# Minibinder variants against a GDSL-type esterase/lipase

The target was a GDSL-type esterase/lipase family protein from Micromonospora arborensis.

Target sequence: MRLLEVETRWQPDERRRPRWVHYGSSISQGRGAASPSTAWHALVAESAGWDLTSLALGAACHMQPMTARLMRDLPAEVLTACVGINSQALGSLGPETFTAAVIGFVRTVRERHPVTPLMMMSTIYAPDRESVAGPSGLTIEDCRARTARAVELLRAAGDLHVHYLDGLKIFGPSDAELMLEPLSIERLHPGPAGHHLFAERFLDHLGMVPSLIARVSA

Starting binder sequence: MTLDEVARKVYDLLVEAFKDDPDGSIDVSRSDGEIRIRFSNARGDEVTFTLRGNSDGTVRSVRIKADMEDMERAVEIVLRFHNEVRR

Folding the sequences together gives this model.
């Protein structure tokens, strides 16, 4: 059974606001936050003054074609995606298919978003899976490298509006104590303080991308 | 747009989207600035819209949970919401 969760958040005033569409896994569903309004993506939207639409698929974020078409068909001034953790865990993509899936996902979105800023983020620190191969032979480290490579290839082919963000810069090994279950062998989800840190760092890195700066400082 | 206006449009959207489902039902509930509109059927498909309002009665957020086998249909419902209600 699959669960698609979509959340659209309006800002309280009636000024036109940049629209942000984010695609991700259970981490993008806000698991581990103290409340829906303090999930990292909600905190980012509030701080940046954006109208968020979150496309989150718990244990089902595999860059499936229909989810790329969903992102393609939604209006947005900012696009972000976090990929890899579910594909690695469930073996839905392997060494020969992962880079191609990222490229295919982005190219599908580009059918209706030719120049919209798009940040492709690799998954955050996953201490029990960083160097441990999943069912298809990929480690989390492999997924990060392949995400970065896909963005590099897309940029070399002329898409200068797609950018890579290393998830370890958002939530890395030094942040592990802020995970929801720090003693669990499946340390994967930030806890309440972790969501605040995630949001802060995500905003900092968005502000370092020139095409995103104009959209963030509305 | 008010919470009640969005709720009515969501209800009508679900009625239309599932009009051919003979064992489908829609439940509506309200509590403390929240309206939930839930479609379900005997096959275990479930689509829930949770609408949360501001203190002035305007809509603040909509969460759509689509738990169903047909992900293409779930995507269609989300897009219809954005095209027919969110606009």
């Amino acid at each position: 059974m699959r669960l698609l969760e979509v959340e659209t958040r309006w800002q309280p005033d009636e000024r036109r606001r940049p629209r942000w569409v984010h695609y991700g896994s259970s981490i993008s569903q806000g698991r581990g936050a103290a409340s829906p309004s303090t999930a990292w993506h909600a905190l980012v939207a509030e701080s940046a003054g954006w109208d968020l639409t979150s496309l989150a698929l718990g244990a089902a974020c595999h860059m499936q074609p229909m989810t790329a078409r969903l992102m393609r068909d939604l209006p947005a001034e900012v696009l972000t995606a976090c990929v890899g953790i579910n594909s690695q865990a469930l073996g839905s993509l392997g060494p020969e298919t992962f880079t191609a899936a990222v490229i295919g996902f982005v190219r599908t979105v580009r059918e209706r978003h030719p120049v919209t800023p798009l940040m492709m983020m690799s998954t955050i620190y996953a201490p029990d899976r960083e160097s441990v191969a999943g069912p298809s032979g990929l480690t989390i480290e492999d997924c990060r490298a392949r995400t970065a490579r896909a963005v590099e290839l897309l940029r070399a082919a002329g898409d200068l509006h797609v950018h890579y963000l290393d998830g370890l810069k958002i939530f890395g090994p030094s942040d592990a104590e802020l995970m929801l279950e720090p003693l669990s062998i499946e340390r994967l989800h930030p806890g309440p303080a972790g969501h605040h840190l995630f949001a802060e760092r995500f905003l900092d890195h968005l502000g370092m991308v020139p095409s995103l700066i104009a959209r963030v400082s509305a | 747009m008010t919470l009640d206006e969005v709720a009515r449009k969501v209800y009508d959207l679900l009625v239309e989207a599932f009009k051919d489902d003979p064992d489908g039902s829609i439940d509506v509930s309200r509590s403390d600035g929240e309206i939930r509109i839930r479609f379900s059927n005997a096959r275990g498909d479930e689509v829930t819209f949770t609408l949360r309002g501001n203190s002035d009665g305007t809509v603040r957020s909509v969460r759509i949970k689509a738990d169903m086998e047909d992900m293409e249909r779930a995507v269609e419902i989300v897009l219809r919401f954005h095209n027919e209600v969110r606009r």

All structures were predicted, and every binding outcome was computed from them rather than measured.

## Strand 4 and the adjoining helix

The first variant was S25R/K65R. Binder Ser25, in strand 1, had no stable target contact, while Lys65, in strand 4, formed a salt bridge with target Glu5. Given these mutations, the binder was predicted to bind better, and the variant became the incumbent. Arg25 stayed uninvolved, Arg65 lay against target Leu3, and binder Met71 gained contact with target Met1 and Leu4. Closer packing may have helped, although the mutations were not separated.

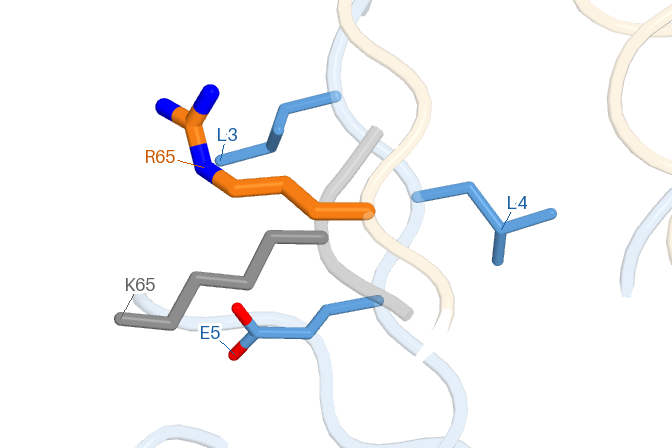
K65R near target Leu3, Leu4 and Glu5, with the old side chain gray, the new one orange and target residues blue. Here and below, any dashes link polar atoms that lie close in one sampled model; a bond that most other predictions lack is treated as absent in the text.

M68I/L79I replaced binder Met68, whose backbone hydrogen-bonded to target Arg2, and Leu79 of helix 2, which rested on target Leu70, Asp73 and Leu74. Once these were introduced, the binder became much weaker in the prediction. Ile68 only grazed Arg2, Ile79 missed Leu74, and binder Gly44 and Arg86 lost hydrogen bonds to the target. Isoleucine branches close to the backbone and may have fitted either site poorly.

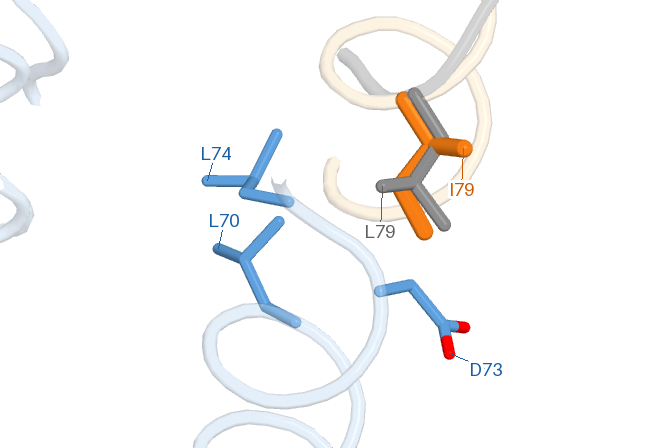
L79I beside target Leu70, Asp73 and Leu74.

In V59Y/V62H/I64R/A74I, the replaced binder residues Val59 and Val62 had touched target Trp10, and Ala74 had brushed target Leu4. Val62 and Ile64 had also paired through their backbones with target Thr8 and Val6. With this variant adopted, the modelled binder bound far more loosely. No reliable placement emerged, but larger and more polar side chains plausibly disturbed the strand pairing.

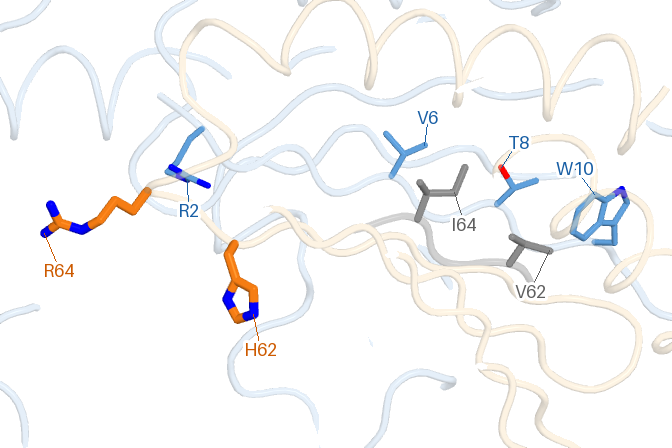
V62H and I64R laid onto the earlier design's pose, near target Val6, Thr8 and Trp10.

V78F/L79F altered helix 2, where binder Val78 met target Val6 and Leu70, and Leu79 covered target Leu70, Asp73 and Leu74. The pair was predicted to impair binding severely. The complex could not be modelled with confidence, perhaps because this hydrophobic patch lacked room for both rings.

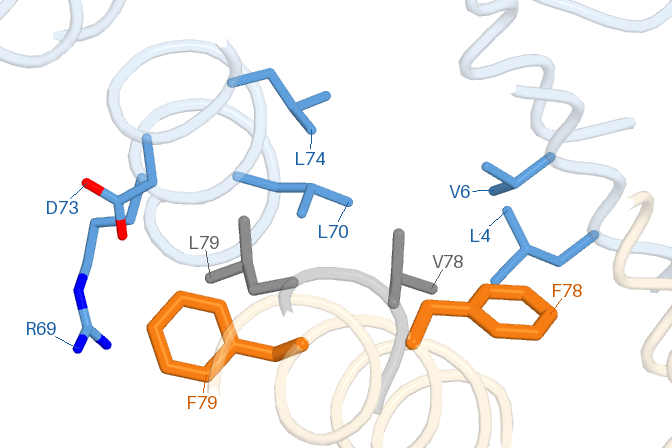
V78F/L79F among target Val6, Leu70, Asp73 and Leu74.

## The Trp10 region and the length of strand 4

V59M/R60Q changed binder Val59, a loop residue against target Trp10, and Arg60, which hydrogen-bonded to the Trp10 backbone but lay near the like charge of target Arg9. Given this pair, the binder was expected to bind better, making it the new incumbent. Both Trp10 contacts persisted, the charge opposition disappeared, and binder Arg65 replaced Arg63 against target Glu5. Reduced repulsion may have contributed in this background, though neither mutation was tested alone.

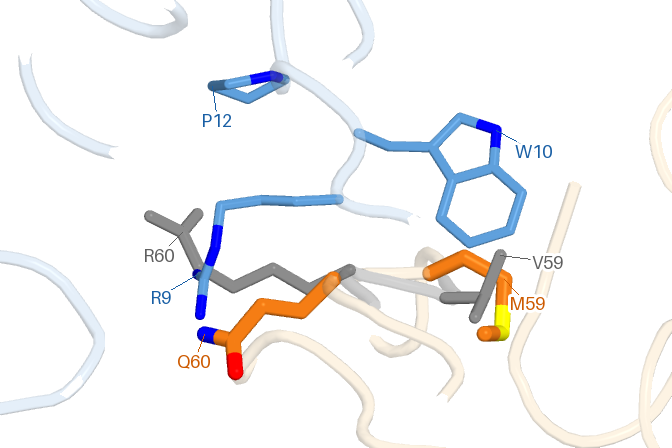
V59M/R60Q beside target Arg9 and Trp10.

V62H/A66I/E72W/R86W involved binder Val62 and Ala66, backbone partners of target Thr8 and Leu4, and Glu72, salt-bridged to target Arg69. Arg86, in helix 2, had contacted target Thr8, Trp10, Arg19 and Thr53. Once these were introduced, the predicted binder became far weaker. The strands stayed paired and His62 hydrogen-bonded to Thr8, but the salt bridge vanished, Trp86 missed Arg19 and Thr53, and binder Met71 and His82 lost packing. The added bulk may have pried the surfaces apart.

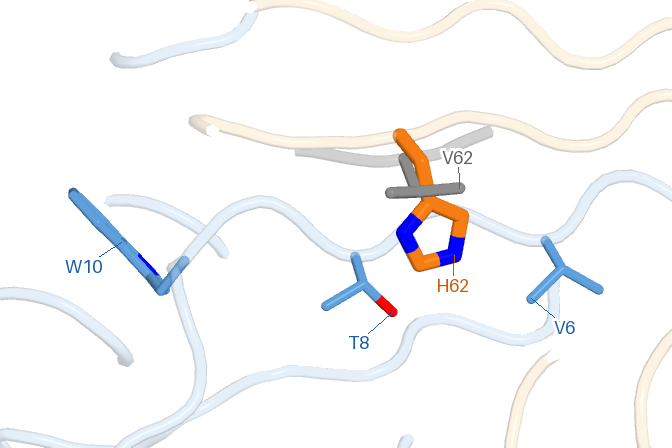
V62H near target Val6, Thr8 and Trp10.

Q60K/R86L replaced binder Gln60, backbone-bonded to target Trp10, and Arg86, which touched target Thr8, Trp10 and Arg19 and hydrogen-bonded to Thr53. With this variant adopted, the binder was computed to bind about as before, and the incumbent stood. Lys60 kept the backbone bond, Leu86 touched only Trp10, and binder Arg63 gained a salt bridge with target Glu5. The wider reach of Arg86 appeared dispensable.

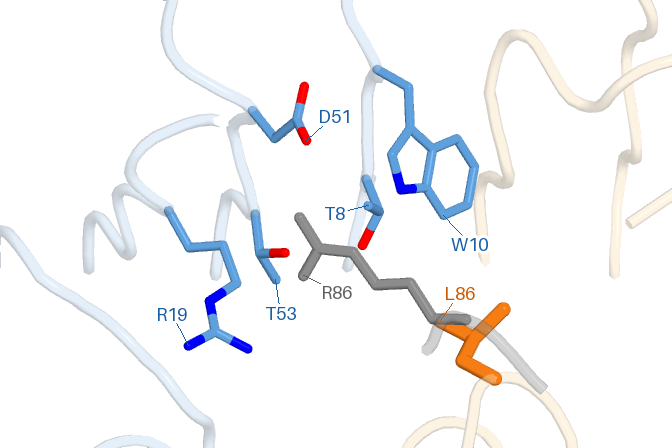
R86L among target Thr8, Trp10, Arg19 and Thr53.

R63H/R65Y/A66K/M71V removed binder Arg63, lightly touching target Val6 and Glu7; Arg65, on target Leu3 and Glu5; and Ala66, paired with target Leu4. It also shortened Met71, which spanned target Met1 through Leu4 and Met66. The set was expected to impair binding greatly. The binder docked differently, with His63 and Tyr65 on target Gln29 and Val71 retaining only Met66. Losing the Glu5 salt bridge together with methionine's reach may have unseated the strand.

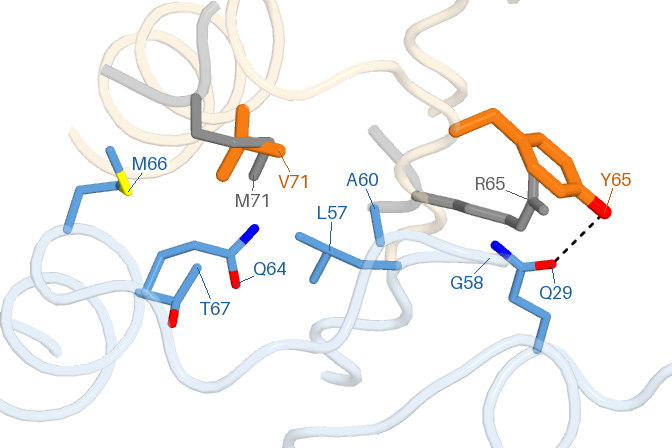
M71V and R65Y with the old binder laid onto the new pose, near target Gln29 and Met66.

M59V/Q60K changed binder Met59, resting on target Trp10, and Gln60, bonded to its backbone. Given these mutations, the binder was predicted to bind far worse. Both contacts survived, but Lys60 sat near target Arg9, and binder Arg63 replaced Arg65 against target Glu5. Repulsion was an incomplete explanation, since Lys60 had been tolerated alongside R86L.

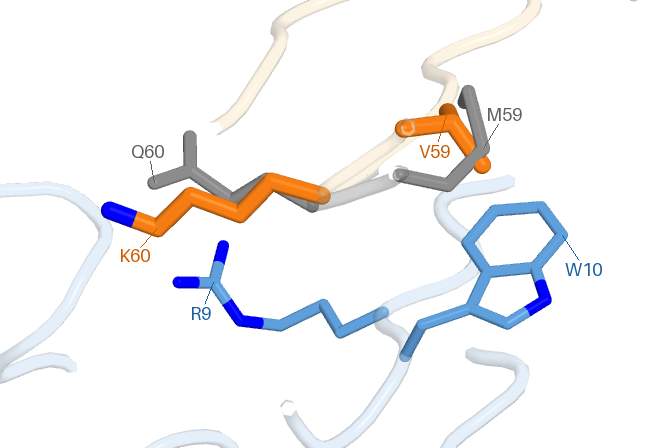
M59V/Q60K beside target Arg9 and Trp10.

## Around the target's N-terminal strand

D67E/E69D altered binder Asp67, salt-bridged to target Arg2, and loop residue Glu69, which skimmed the same arginine. Once the pair was introduced, the modelled binder became neither tighter nor weaker, and the incumbent was kept. Glu67 only brushed target Arg2 and Leu3, and Asp69 made no lasting contact, suggesting that the salt bridge contributed little.

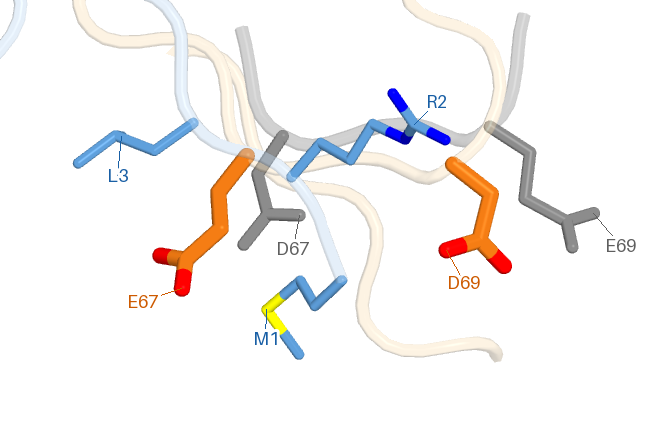
D67E/E69D near target Met1, Arg2 and Leu3.

R65D/A66V/M71P/H82L replaced binder Arg65, salt-bridged to target Glu5; Ala66, paired with target Leu4; and Met71, spread over the target's N terminus and Met66. His82 had hydrogen-bonded to target Thr8 and touched Thr53 and Leu74. With this variant adopted, the binder was expected to bind much more loosely. Asp65 bridged to target Arg2 but faced the like charge of Glu5, Pro71 kept only Leu3, Leu82 kept only Leu74, and binder Met68 lost its backbone pairing. Charge reversal, proline in a helix and the missing Thr8 bond could each have contributed.

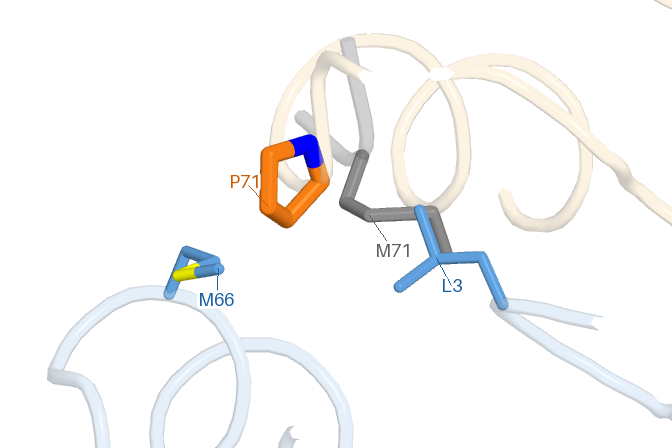
M71P with the old binder laid onto the new pose, near target Leu3 and Met66.

M59V/Q60K/D67E/R86L combined earlier mutations. Binder Met59 and Gln60 had engaged target Trp10, Asp67 had bridged to target Arg2, and Arg86 had reached target Thr8, Trp10, Arg19 and Thr53. The combination was predicted to improve binding, and it became the incumbent. Val59 and Leu86 both lay on Trp10, Glu67 met target Met1, and binder Arg63 settled against target Glu7, while Lys60 still neighbored Arg9. These contacts did not readily explain the contrast with M59V/Q60K alone, though removing the charge at position 86 may have offset the one added at 60.

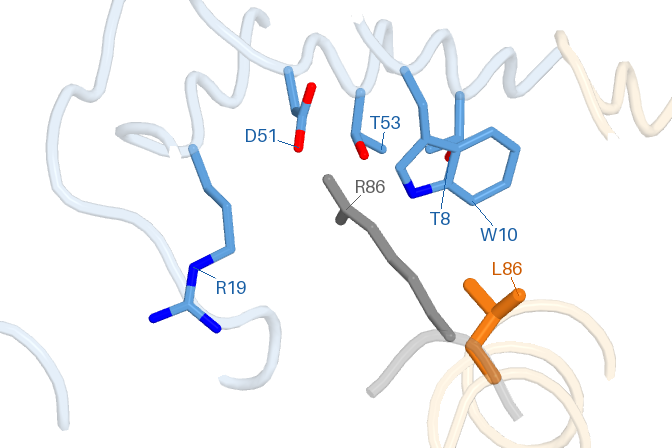
R86L with target Thr8, Trp10, Arg19 and Thr53.

R43D/E69D changed two binder loop residues: Arg43, which had no consistent target contact, and Glu69, which grazed target Met1 and Arg2. Given this pair, the binder was predicted to bind no differently, so the incumbent remained. Asp43 brushed Arg2, and both Asp69 and binder Glu67 formed salt bridges with it. Exposure to water may have limited their value.

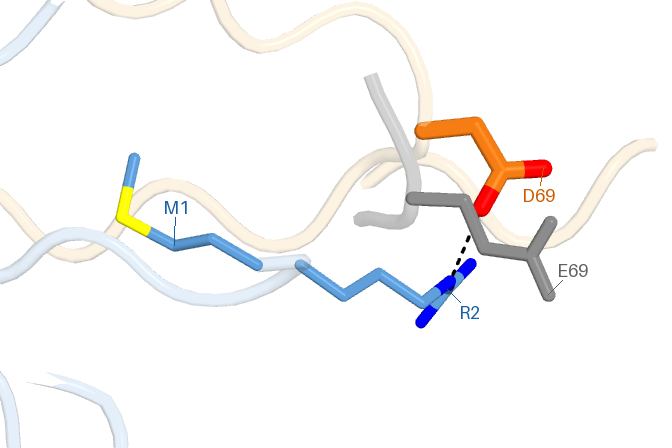
E69D beside target Met1 and Arg2.

## The helix 2 face

S40T/E72A replaced binder Ser40, in strand 2 and without steady target contact, and Glu72, which lay on target Met66 and bridged to target Arg69. Once these were introduced, the binder was computed to be neither tighter nor weaker, and the variant was set aside. Thr40 remained uninvolved and Ala72 scarcely reached Met66, implying that the Arg69 salt bridge was expendable.

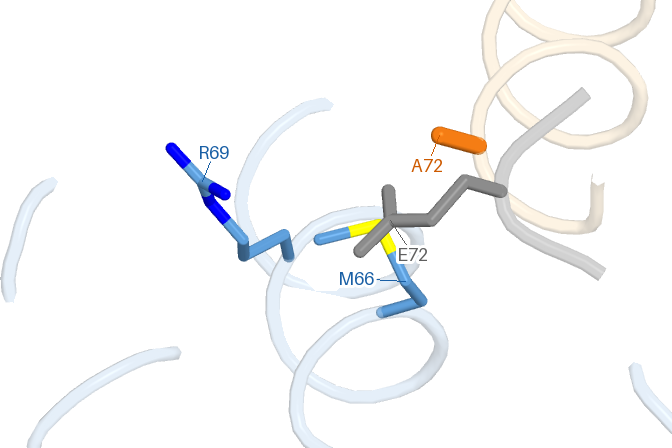
E72A near target Met66 and Arg69.

E69D/E72A changed binder Glu69, loosely adjoining target Met1 and Arg2, and again removed Glu72 from target Met66 and Arg69. With this variant adopted, the modelled binder bound as before, leaving the incumbent in place. Asp69 bridged to Arg2, and Ala72 only skimmed Met66. Together with the preceding variants, this suggested that neither salt bridge mattered much.

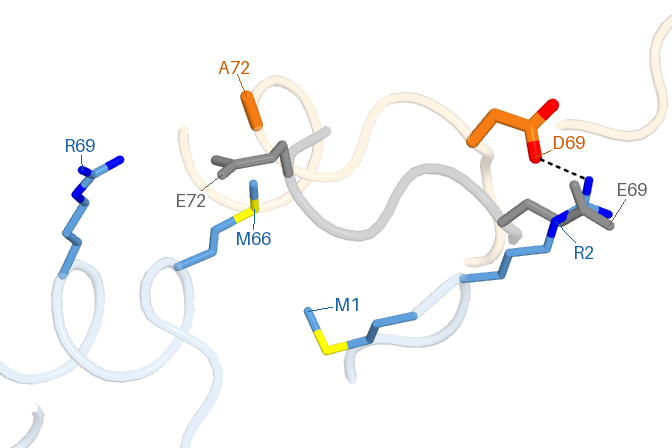
E69D/E72A with target Met1, Arg2, Met66 and Arg69.

V78A/L86H replaced binder Val78, seated on target Val6 and Leu70, and Leu86, on target Trp10. The pair was predicted to impair binding. Ala78 only grazed target Leu4 and Val6, while His86 left Trp10 and brushed target Arg19 and Pro75. Binder Phe81 and Val85 gained contact with Trp10, apparently without making up for the hydrophobic packing lost at one or both sites.

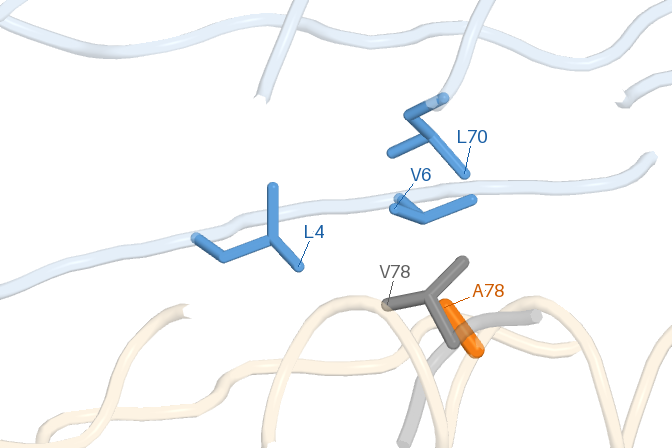
V78A among target Leu4, Val6 and Leu70.

## The interface as a whole

The best design was the incumbent produced by M59V/Q60K/D67E/R86L. It carried S25R/R60K/K65R/D67E/R86L relative to the start, had a confidently modelled interface and was predicted to bind far better than the starting binder.

Final binder sequence: MTLDEVARKVYDLLVEAFKDDPDGRIDVSRSDGEIRIRFSNARGDEVTFTLRGNSDGTVKSVRIRAEMEDMERAVEIVLRFHNEVLR

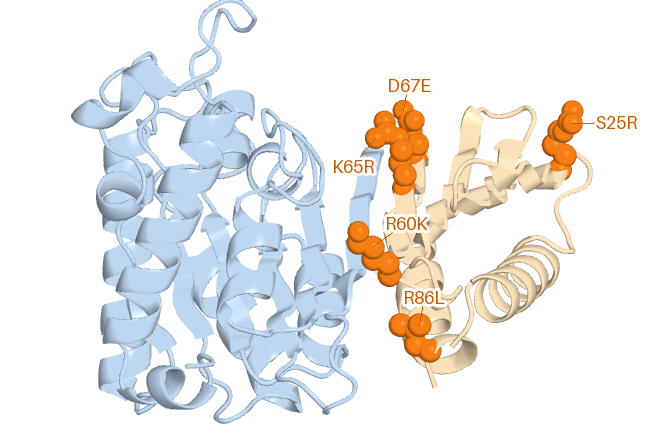
The final complex, with the target pale blue, the binder pale orange and side chains that differ from the start as orange spheres.

The predictions favored a binder that extended the target's sheet, with binder positions 60, 62, 64, 66 and 68 pairing through their backbones with target Trp10, Thr8, Val6, Leu4 and Arg2. Val62, Ile64, Ala66 and Met68 suited this strand, and arginines at 63 and 65 complemented target Glu7 and Glu5.

On helix 2, they favored flexible Met71 against the target's N terminus and Met66, and medium aliphatic residues at 75, 78 and 79 around target Leu70. Binder His82 supplied a hydrogen bond to target Thr8, while Val59, Val62 and Leu86 offered hydrophobic surfaces to target Trp10. Binder Lys60 was accommodated when Leu86 accompanied it.

Salt bridges to target Arg2 and Arg69 appeared optional. The predictions disfavored variants with bulky or polar replacements at 62, 64 and 66, an acid at 65, a shorter residue at 71, or reshaped side chains at 78 and 79, although each of these was tested only alongside other mutations.